Designing a minibinder against a cytokinin riboside 5'-monophosphate phosphoribohydrolase

The target enzyme, from Rikenellaceae, has this sequence: MIQKVTVYLGSAAGNSPEYADNAAELGRRLAQAGVEIIYGGASVGTMWTMASAAIEAGGKVTGVFPKNFKGKKESRDRRIEVRAQGLAEMVETPDLASRVAKMTELGQACIVLPGSWGTMHELFCWLLGRQLCEHSKPVFILNTDGYYDPLRELFATMASRGFMSETDAAIPCFCSTVGEIVEKVLNWE

The starting design is a 63-residue minibinder: MRRELRRMKETGEDVLLGAEVVPGKNSTFVALYVFDEDGELLYKEYVLESQFERYLEMKYEEV

Modelled complex:
Amino acid sequence: MIQKVTVYLGSAAGNSPEYADNAAELGRRLAQAGVEIIYGGASVGTMWTMASAAIEAGGKVTGVFPKNFKGKKESRDRRIEVRAQGLAEMVETPDLASRVAKMTELGQACIVLPGSWGTMHELFCWLLGRQLCEHSKPVFILNTDGYYDPLRELFATMASRGFMSETDAAIPCFCSTVGEIVEKVLNWE
Amino acid sequence: MRRELRRMKETGEDVLLGAEVVPGKNSTFVALYVFDEDGELLYKEYVLESQFERYLEMKYEEV
Repeated sequence: MIQKVTVYLGSAAGNSPEYADNAAELGRRLAQAGVEIIYGGASVGTMWTMASAAIEAGGKVTGVFPKNFKGKKESRDRRIEVRAQGLAEMVETPDLASRVAKMTELGQACIVLPGSWGTMHELFCWLLGRQLCEHSKPVFILNTDGYYDPLRELFATMASRGFMSETDAAIPCFCSTVGEIVEKVLNWE
Repeated sequence: MRRELRRMKETGEDVLLGAEVVPGKNSTFVALYVFDEDGELLYKEYVLESQFERYLEMKYEEV
């Protein structure tokens, strides 16, 4: 049974409250199910929405945050990641690469919500580890309002054009709702 | 909407904050709008209504 889940999600809010609503619901439901949440440890965007909802529901939330992280303001959507306070545990890492490695180590599965380059970096690191048999941990992608339809199509294209197997293309599980993901996590053997 | 001047604790930047309550499917949020001093929108956040005052205290201070 999965007891710890790593969640990758964005530092931005998106263009509707739906993304924050799903992040809050996920945090709440994992907490209520007694599943520990591992995340990037920031107090911004949907990352904090999820973490704070989980804490409010009595859950355990562990952050993984790089030492001396200095985010840059590169676009109007991008915010500086701020180290969260009030978590059950904060694990410090020396850099961004080790942060991703530690999050893979600590979680028994990952859940990916809508996000951008950082979220994609984290997802692809997890997927590559599966492909190379470095771990066998499942990947669940929340496809809020079709946000990840282009990604699903890209994975199918990789397989159909001969750059990876159909088996590897099927590694990520695309889900439509938070409830669906939580059910799969809780029933995972 | 009414905008309130605040200072971001992380950067020291002065910003104008606007806020409005918006419903979600499972929660109620405050849509927090962050503007630069020239009135340009920098970004928006959706903060759980139950945590909005604590969120403001965590992130901002009075100028």

The binder's loop around Asn26 meets target Asp21 and Glu25. Its strands lie against target Pro17 and Ala20, and its helix runs past target Trp48, Ser52 and Glu56. All structures and binding effects here come from computational prediction, not laboratory measurement. Each variant is built on the current lead, initially the starting design.

1. N26Q+Y46H+Q51E. Binder Asn26 hydrogen-bonds to target Asp21 and Glu25, Tyr46 packs around target Pro17, and Gln51 hydrogen-bonds to target Ser52. Carrying these changes, the binder is predicted to bind less well than the starting design. His46 keeps the packing, but Gln26 loses the side-chain bond to Asp21 and Glu51 only rests against Ser52. The lost hydrogen bonds may be responsible.

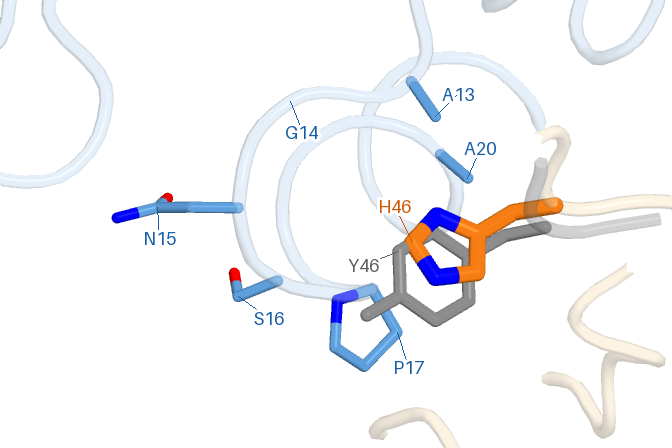
Y46H near target Ala13, Ser16, Pro17 and Ala20, with the old side chain gray, the new one orange and target residues blue. Only one of the repeated predictions is pictured each time, with dashes for its possible hydrogen bonds; the text goes by what most predictions agree on, which may be fewer bonds.

2. R54F. Binder Arg54, on the helix, has no steady target contact. The predicted effect is favorable, and this variant becomes the current lead. Phe54 packs against target Trp48 and Gln85, probably burying surface that a flexible, charged side chain covers poorly.

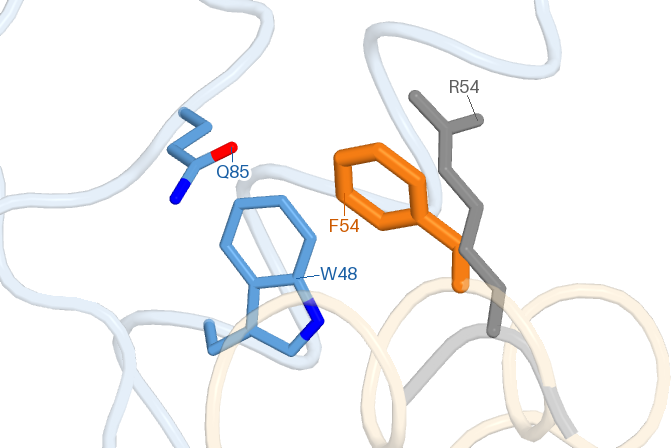
R54F beside target Trp48 and Gln85.

3. E13D+E45D. Binder Glu13 forms a salt bridge with target Arg78, and Glu45 hydrogen-bonds to the backbone of target Gly45. It seems from the prediction that this variant binds about as strongly as the current lead, which stays. Asp45 keeps its bond while the shorter Asp13 loses contact, suggesting that the salt bridge contributes little.

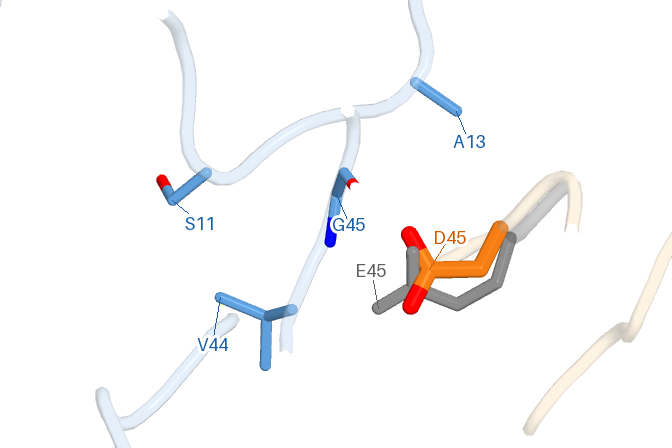
E45D near target Ala13, Val44 and Gly45.

4. E13I+K25I+F29R. Binder Glu13 pairs with target Arg78, the Lys25 backbone bonds to target Asp21, and Phe29 packs against target Ala20 and Asp21. Together the changes are predicted to hurt binding severely. No reliable placement emerges, so new contacts are unknown. Burying arginine against a small nonpolar residue could be costly, but no change is tested alone.

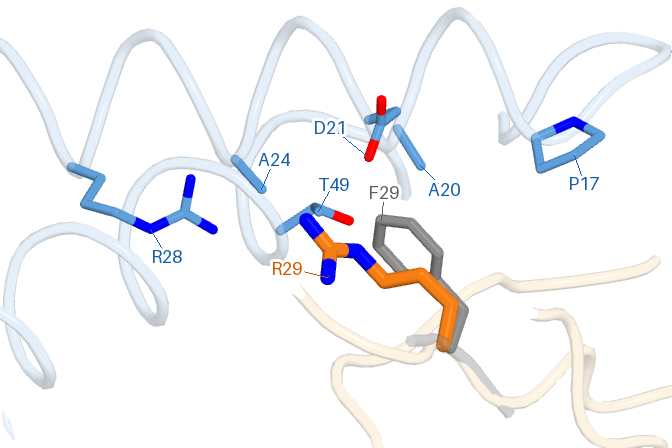
F29R overlaid on the earlier design's pose, near target Ala20, Asp21 and Ala24.

5. E10L+E13S+L48F. Binder Glu10 rests on target Val82, Glu13 pairs with target Arg78, and Leu48 packs against target Ala53. The predicted affinity trails that of the current lead by a wide margin. Again the binder cannot be placed with confidence. Phenylalanine may be too bulky against the target helix, though the other changes could contribute.

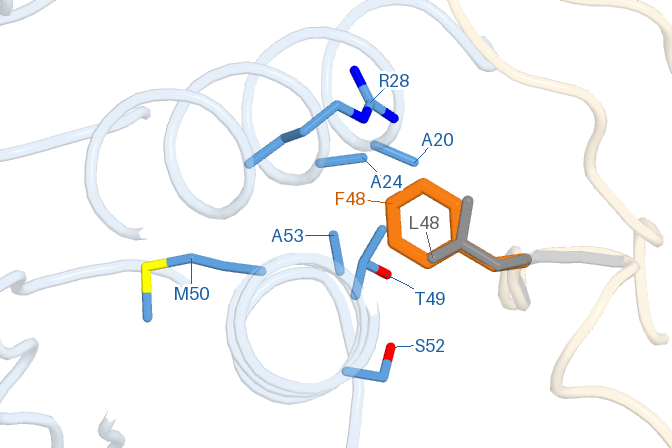
L48F overlaid on the earlier design's pose, near target Thr49, Ser52 and Ala53.

6. N26H. Binder Asn26 hydrogen-bonds to target Asp21 and Glu25. This variant is modelled as about equally effective, and the current lead stays. His26 keeps the backbone bond to Asp21 and packs against both acids, which may offset the lost side-chain bonds.

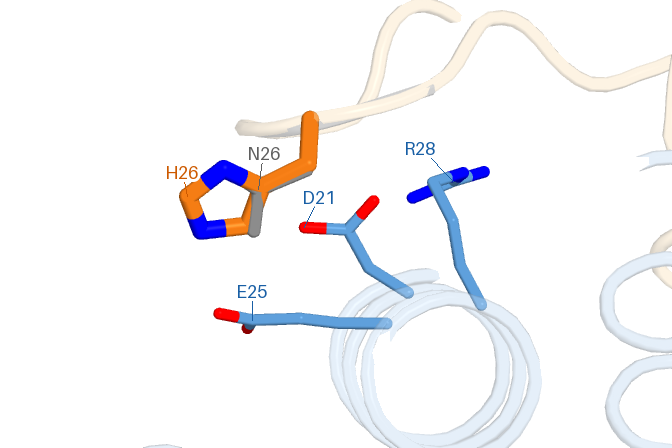
N26H near target Asp21, Glu25 and Arg28.

7. E13Y+M58N. Binder Glu13 pairs with target Arg78, while Met58 lies across target Ser43, Trp48, Ala84 and Gln85. With these changes, modelled binding is impaired relative to the current lead. Tyr13 rests on target Ser75, and Asn58 only grazes Gln85. Since variant 3 tolerates losing the salt bridge, the likelier cause is the loss of methionine's long, nonpolar cover.

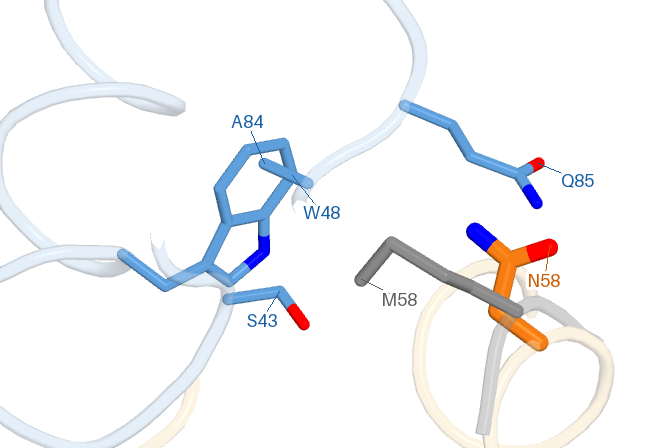
M58N near target Ser43, Trp48, Ala84 and Gln85.

8. E13D+S27Q+Y46V. Binder Glu13 pairs with target Arg78, Ser27 bonds to target Asp21 and Arg28, and Tyr46 covers target Ala13, Ser16, Pro17 and Ala20. The computed effect is strongly unfavorable. Asp13 loses contact, and Val46 no longer reaches Ser16 or Pro17. Gln27 retains its partners but loses the backbone bond to Asp21, and neighboring binder Asn26 loses its hydrogen bonds. A disturbed loop and reduced packing could both contribute.

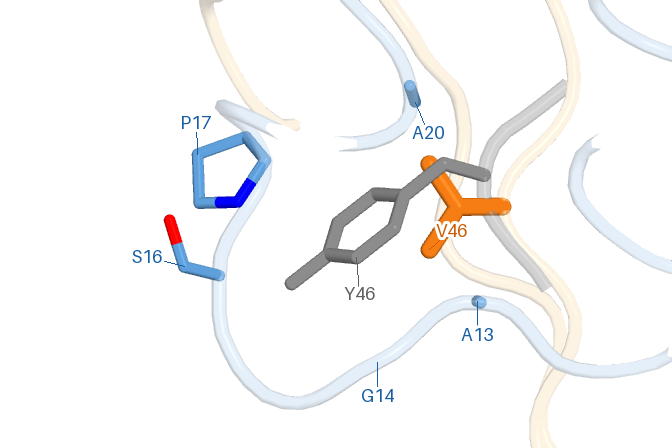
Y46V near target Ala13, Ser16, Pro17 and Ala20.

9. S50R. Binder Ser50 hydrogen-bonds to target Glu56. This variant appears in the model to bind less strongly than the current lead. Arg50 forms a salt bridge with Glu56, so the contacts do not explain the decline. Perhaps an exposed ion pair cannot repay the cost of immobilizing a long side chain.

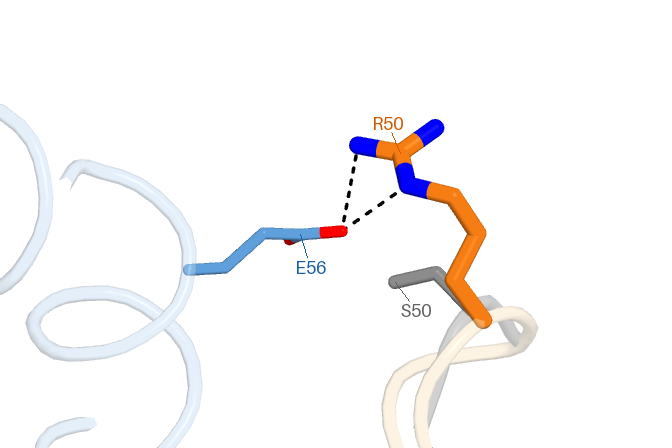
S50R beside target Glu56.

10. K44N+K59H. Binder Lys44 only brushes target Ala13 and Gly14, and Lys59 bonds to the backbone of target Ser43. The changes are predicted to help binding, and both enter the current lead. Asn44 hydrogen-bonds to the Gly14 backbone. His59 keeps the old bond, adds one to the Ser43 side chain, and packs against Ser43 and target Val82. Compact polar groups seem to suit these target loops, though the credit cannot be divided.

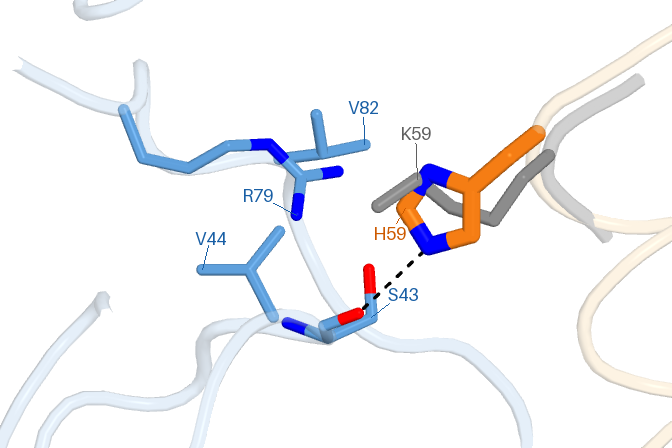
K59H near target Ser43, Val44, Arg79 and Val82.

11. N26H. In the updated lead, binder Asn26 bonds to target Asp21 through its backbone and also to target Glu25. The expected affinity roughly equals that of the current lead, which is retained. His26 loses the Glu25 bond but keeps the backbone bond and packs against Asp21, suggesting that the backbone matters more here.

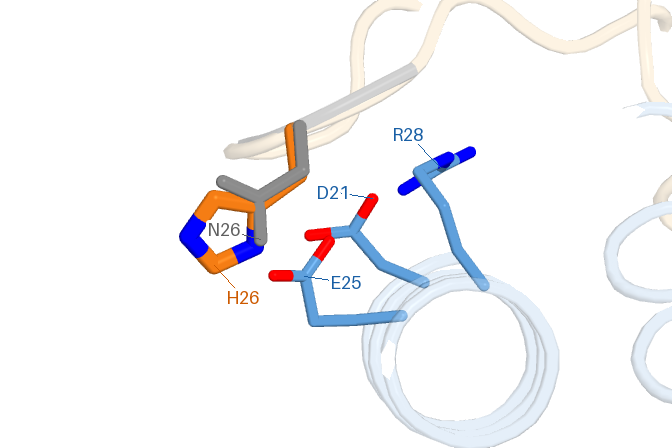
N26H with target Asp21, Glu25 and Arg28.

12. D14L+G24A+Y55F. Binder Asp14 has no steady target contact, Gly24 grazes target Asp21, and Tyr55 packs against target Trp48 while bonding to target Arg79. This variant is a stronger predicted binder and becomes the current lead. Leu14 makes no steady contact either, Ala24 packs against Asp21, and Phe55 keeps Trp48 but loses the Arg79 bond. Binder Asn26 and Ser27 also gain contacts with Asp21. A better-seated loop may explain the gain, but no change is isolated.

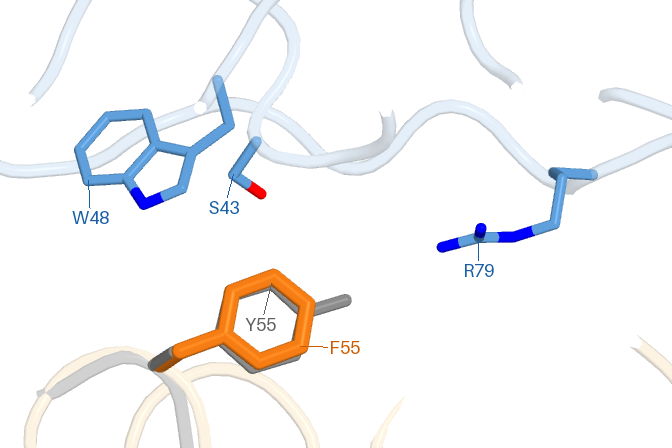
Y55F near target Ser43, Trp48 and Arg79.

13. N26H. Binder Asn26 now packs against target Asp21 as well as bonding to it and to target Glu25. Carrying histidine, the binder is essentially unchanged in predicted binding, so the current lead stays. His26 retains the Asp21 bonds and packs against Glu25, apparently an even trade.

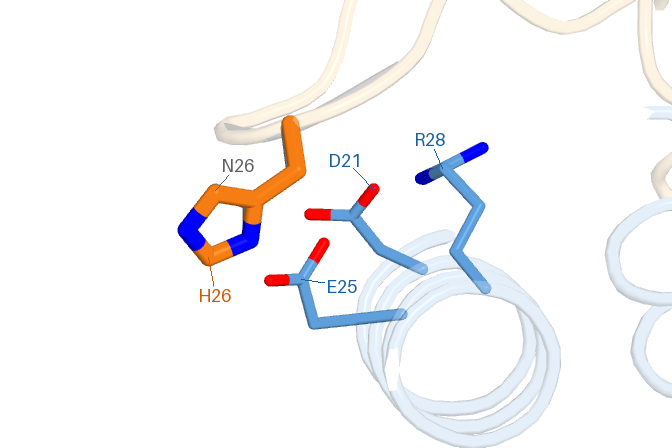
N26H beside target Asp21, Glu25 and Arg28.

14. N26H+S50T. Binder Asn26 bonds to target Asp21 and Glu25, and Ser50 to target Glu56. The computed effect is about neutral, and neither change is kept. His26 still engages both acids, and Thr50 preserves the Glu56 bond, presumably because it also offers a hydroxyl on a short side chain.

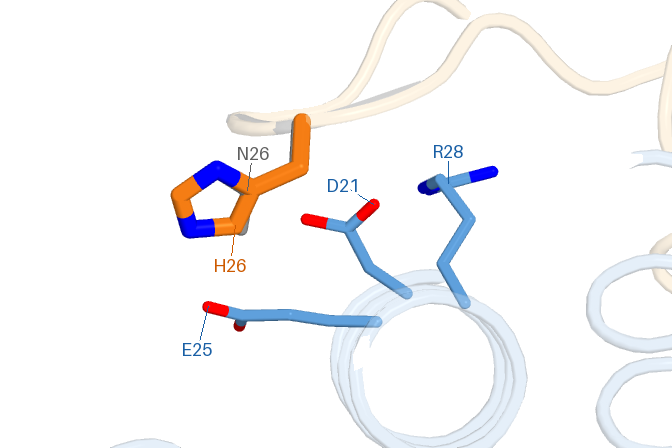
N26H facing target Asp21, Glu25 and Arg28.

15. F29L. Binder Phe29 packs against target Ala20, Asp21 and Thr49. The variant seems, by prediction, to bind about as strongly as the current lead, which stands. Leu29 packs against target Pro17 and Asp21, suggesting that nonpolar bulk suffices without a ring.

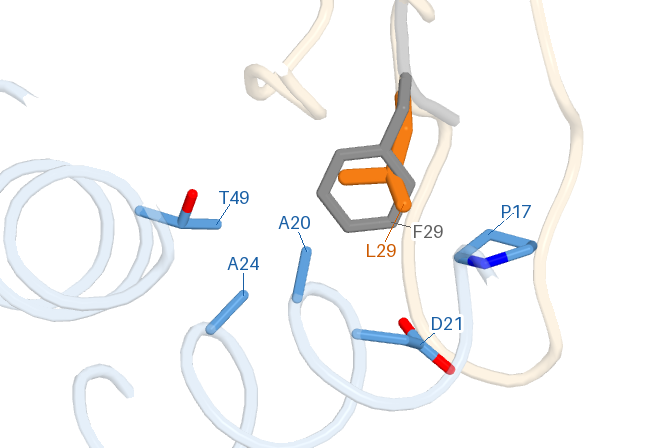
F29L near target Pro17, Ala20, Asp21 and Thr49.

16. F55M. Binder Phe55 packs against target Trp48. The change is predicted to hurt binding and is dropped. Met55 makes no steady target contact. Tyrosine and phenylalanine both reach Trp48, so a rigid aromatic ring probably matters here.

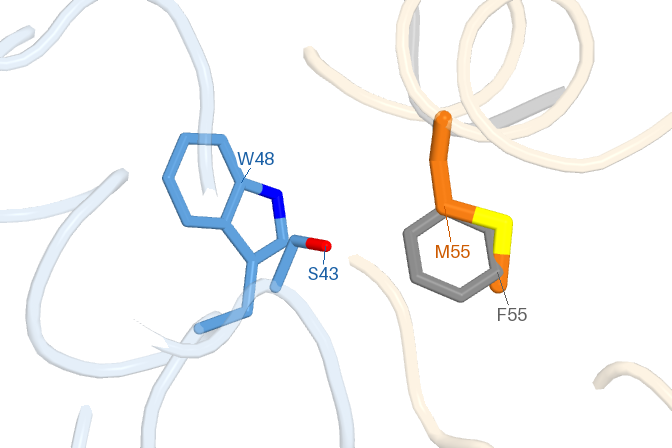
F55M near target Ser43 and Trp48.

The best design overall is variant 12, which carries D14L+G24A+K44N+R54F+Y55F+K59H. It has a confidently modelled interface and is predicted to bind far better than the starting design.

Its sequence is: MRRELRRMKETGELVLLGAEVVPAKNSTFVALYVFDEDGELLYNEYVLESQFEFFLEMHYEEV

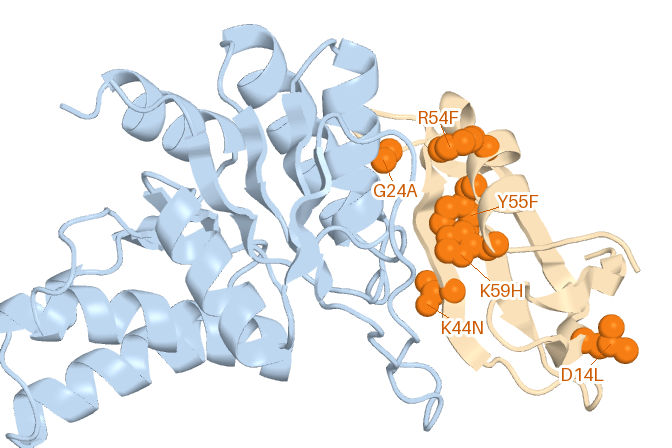
The final complex, with the target pale blue, the binder pale orange and side chains that differ from the start as orange spheres.

The predictions favor covering target Trp48 with aromatic rings at binder positions 54 and 55, probably supported by Met58. Around target Pro17 and Ala20, they favor keeping Tyr46 and placing phenylalanine or leucine at binder position 29. At target Asp21, they favor preserving the backbone hydrogen bonds from binder positions 25 to 27, with asparagine or histidine at 26. Target Glu56 suits serine or threonine at binder position 50, and the binder's Asn44 and His59, favored as a pair, meet target Gly14 and Ser43.

The predictions argue against arginine at binder position 50 and methionine at 55. Arg29, Val46, Phe48 and Asn58 in the binder also warrant caution, though each appears only alongside other changes.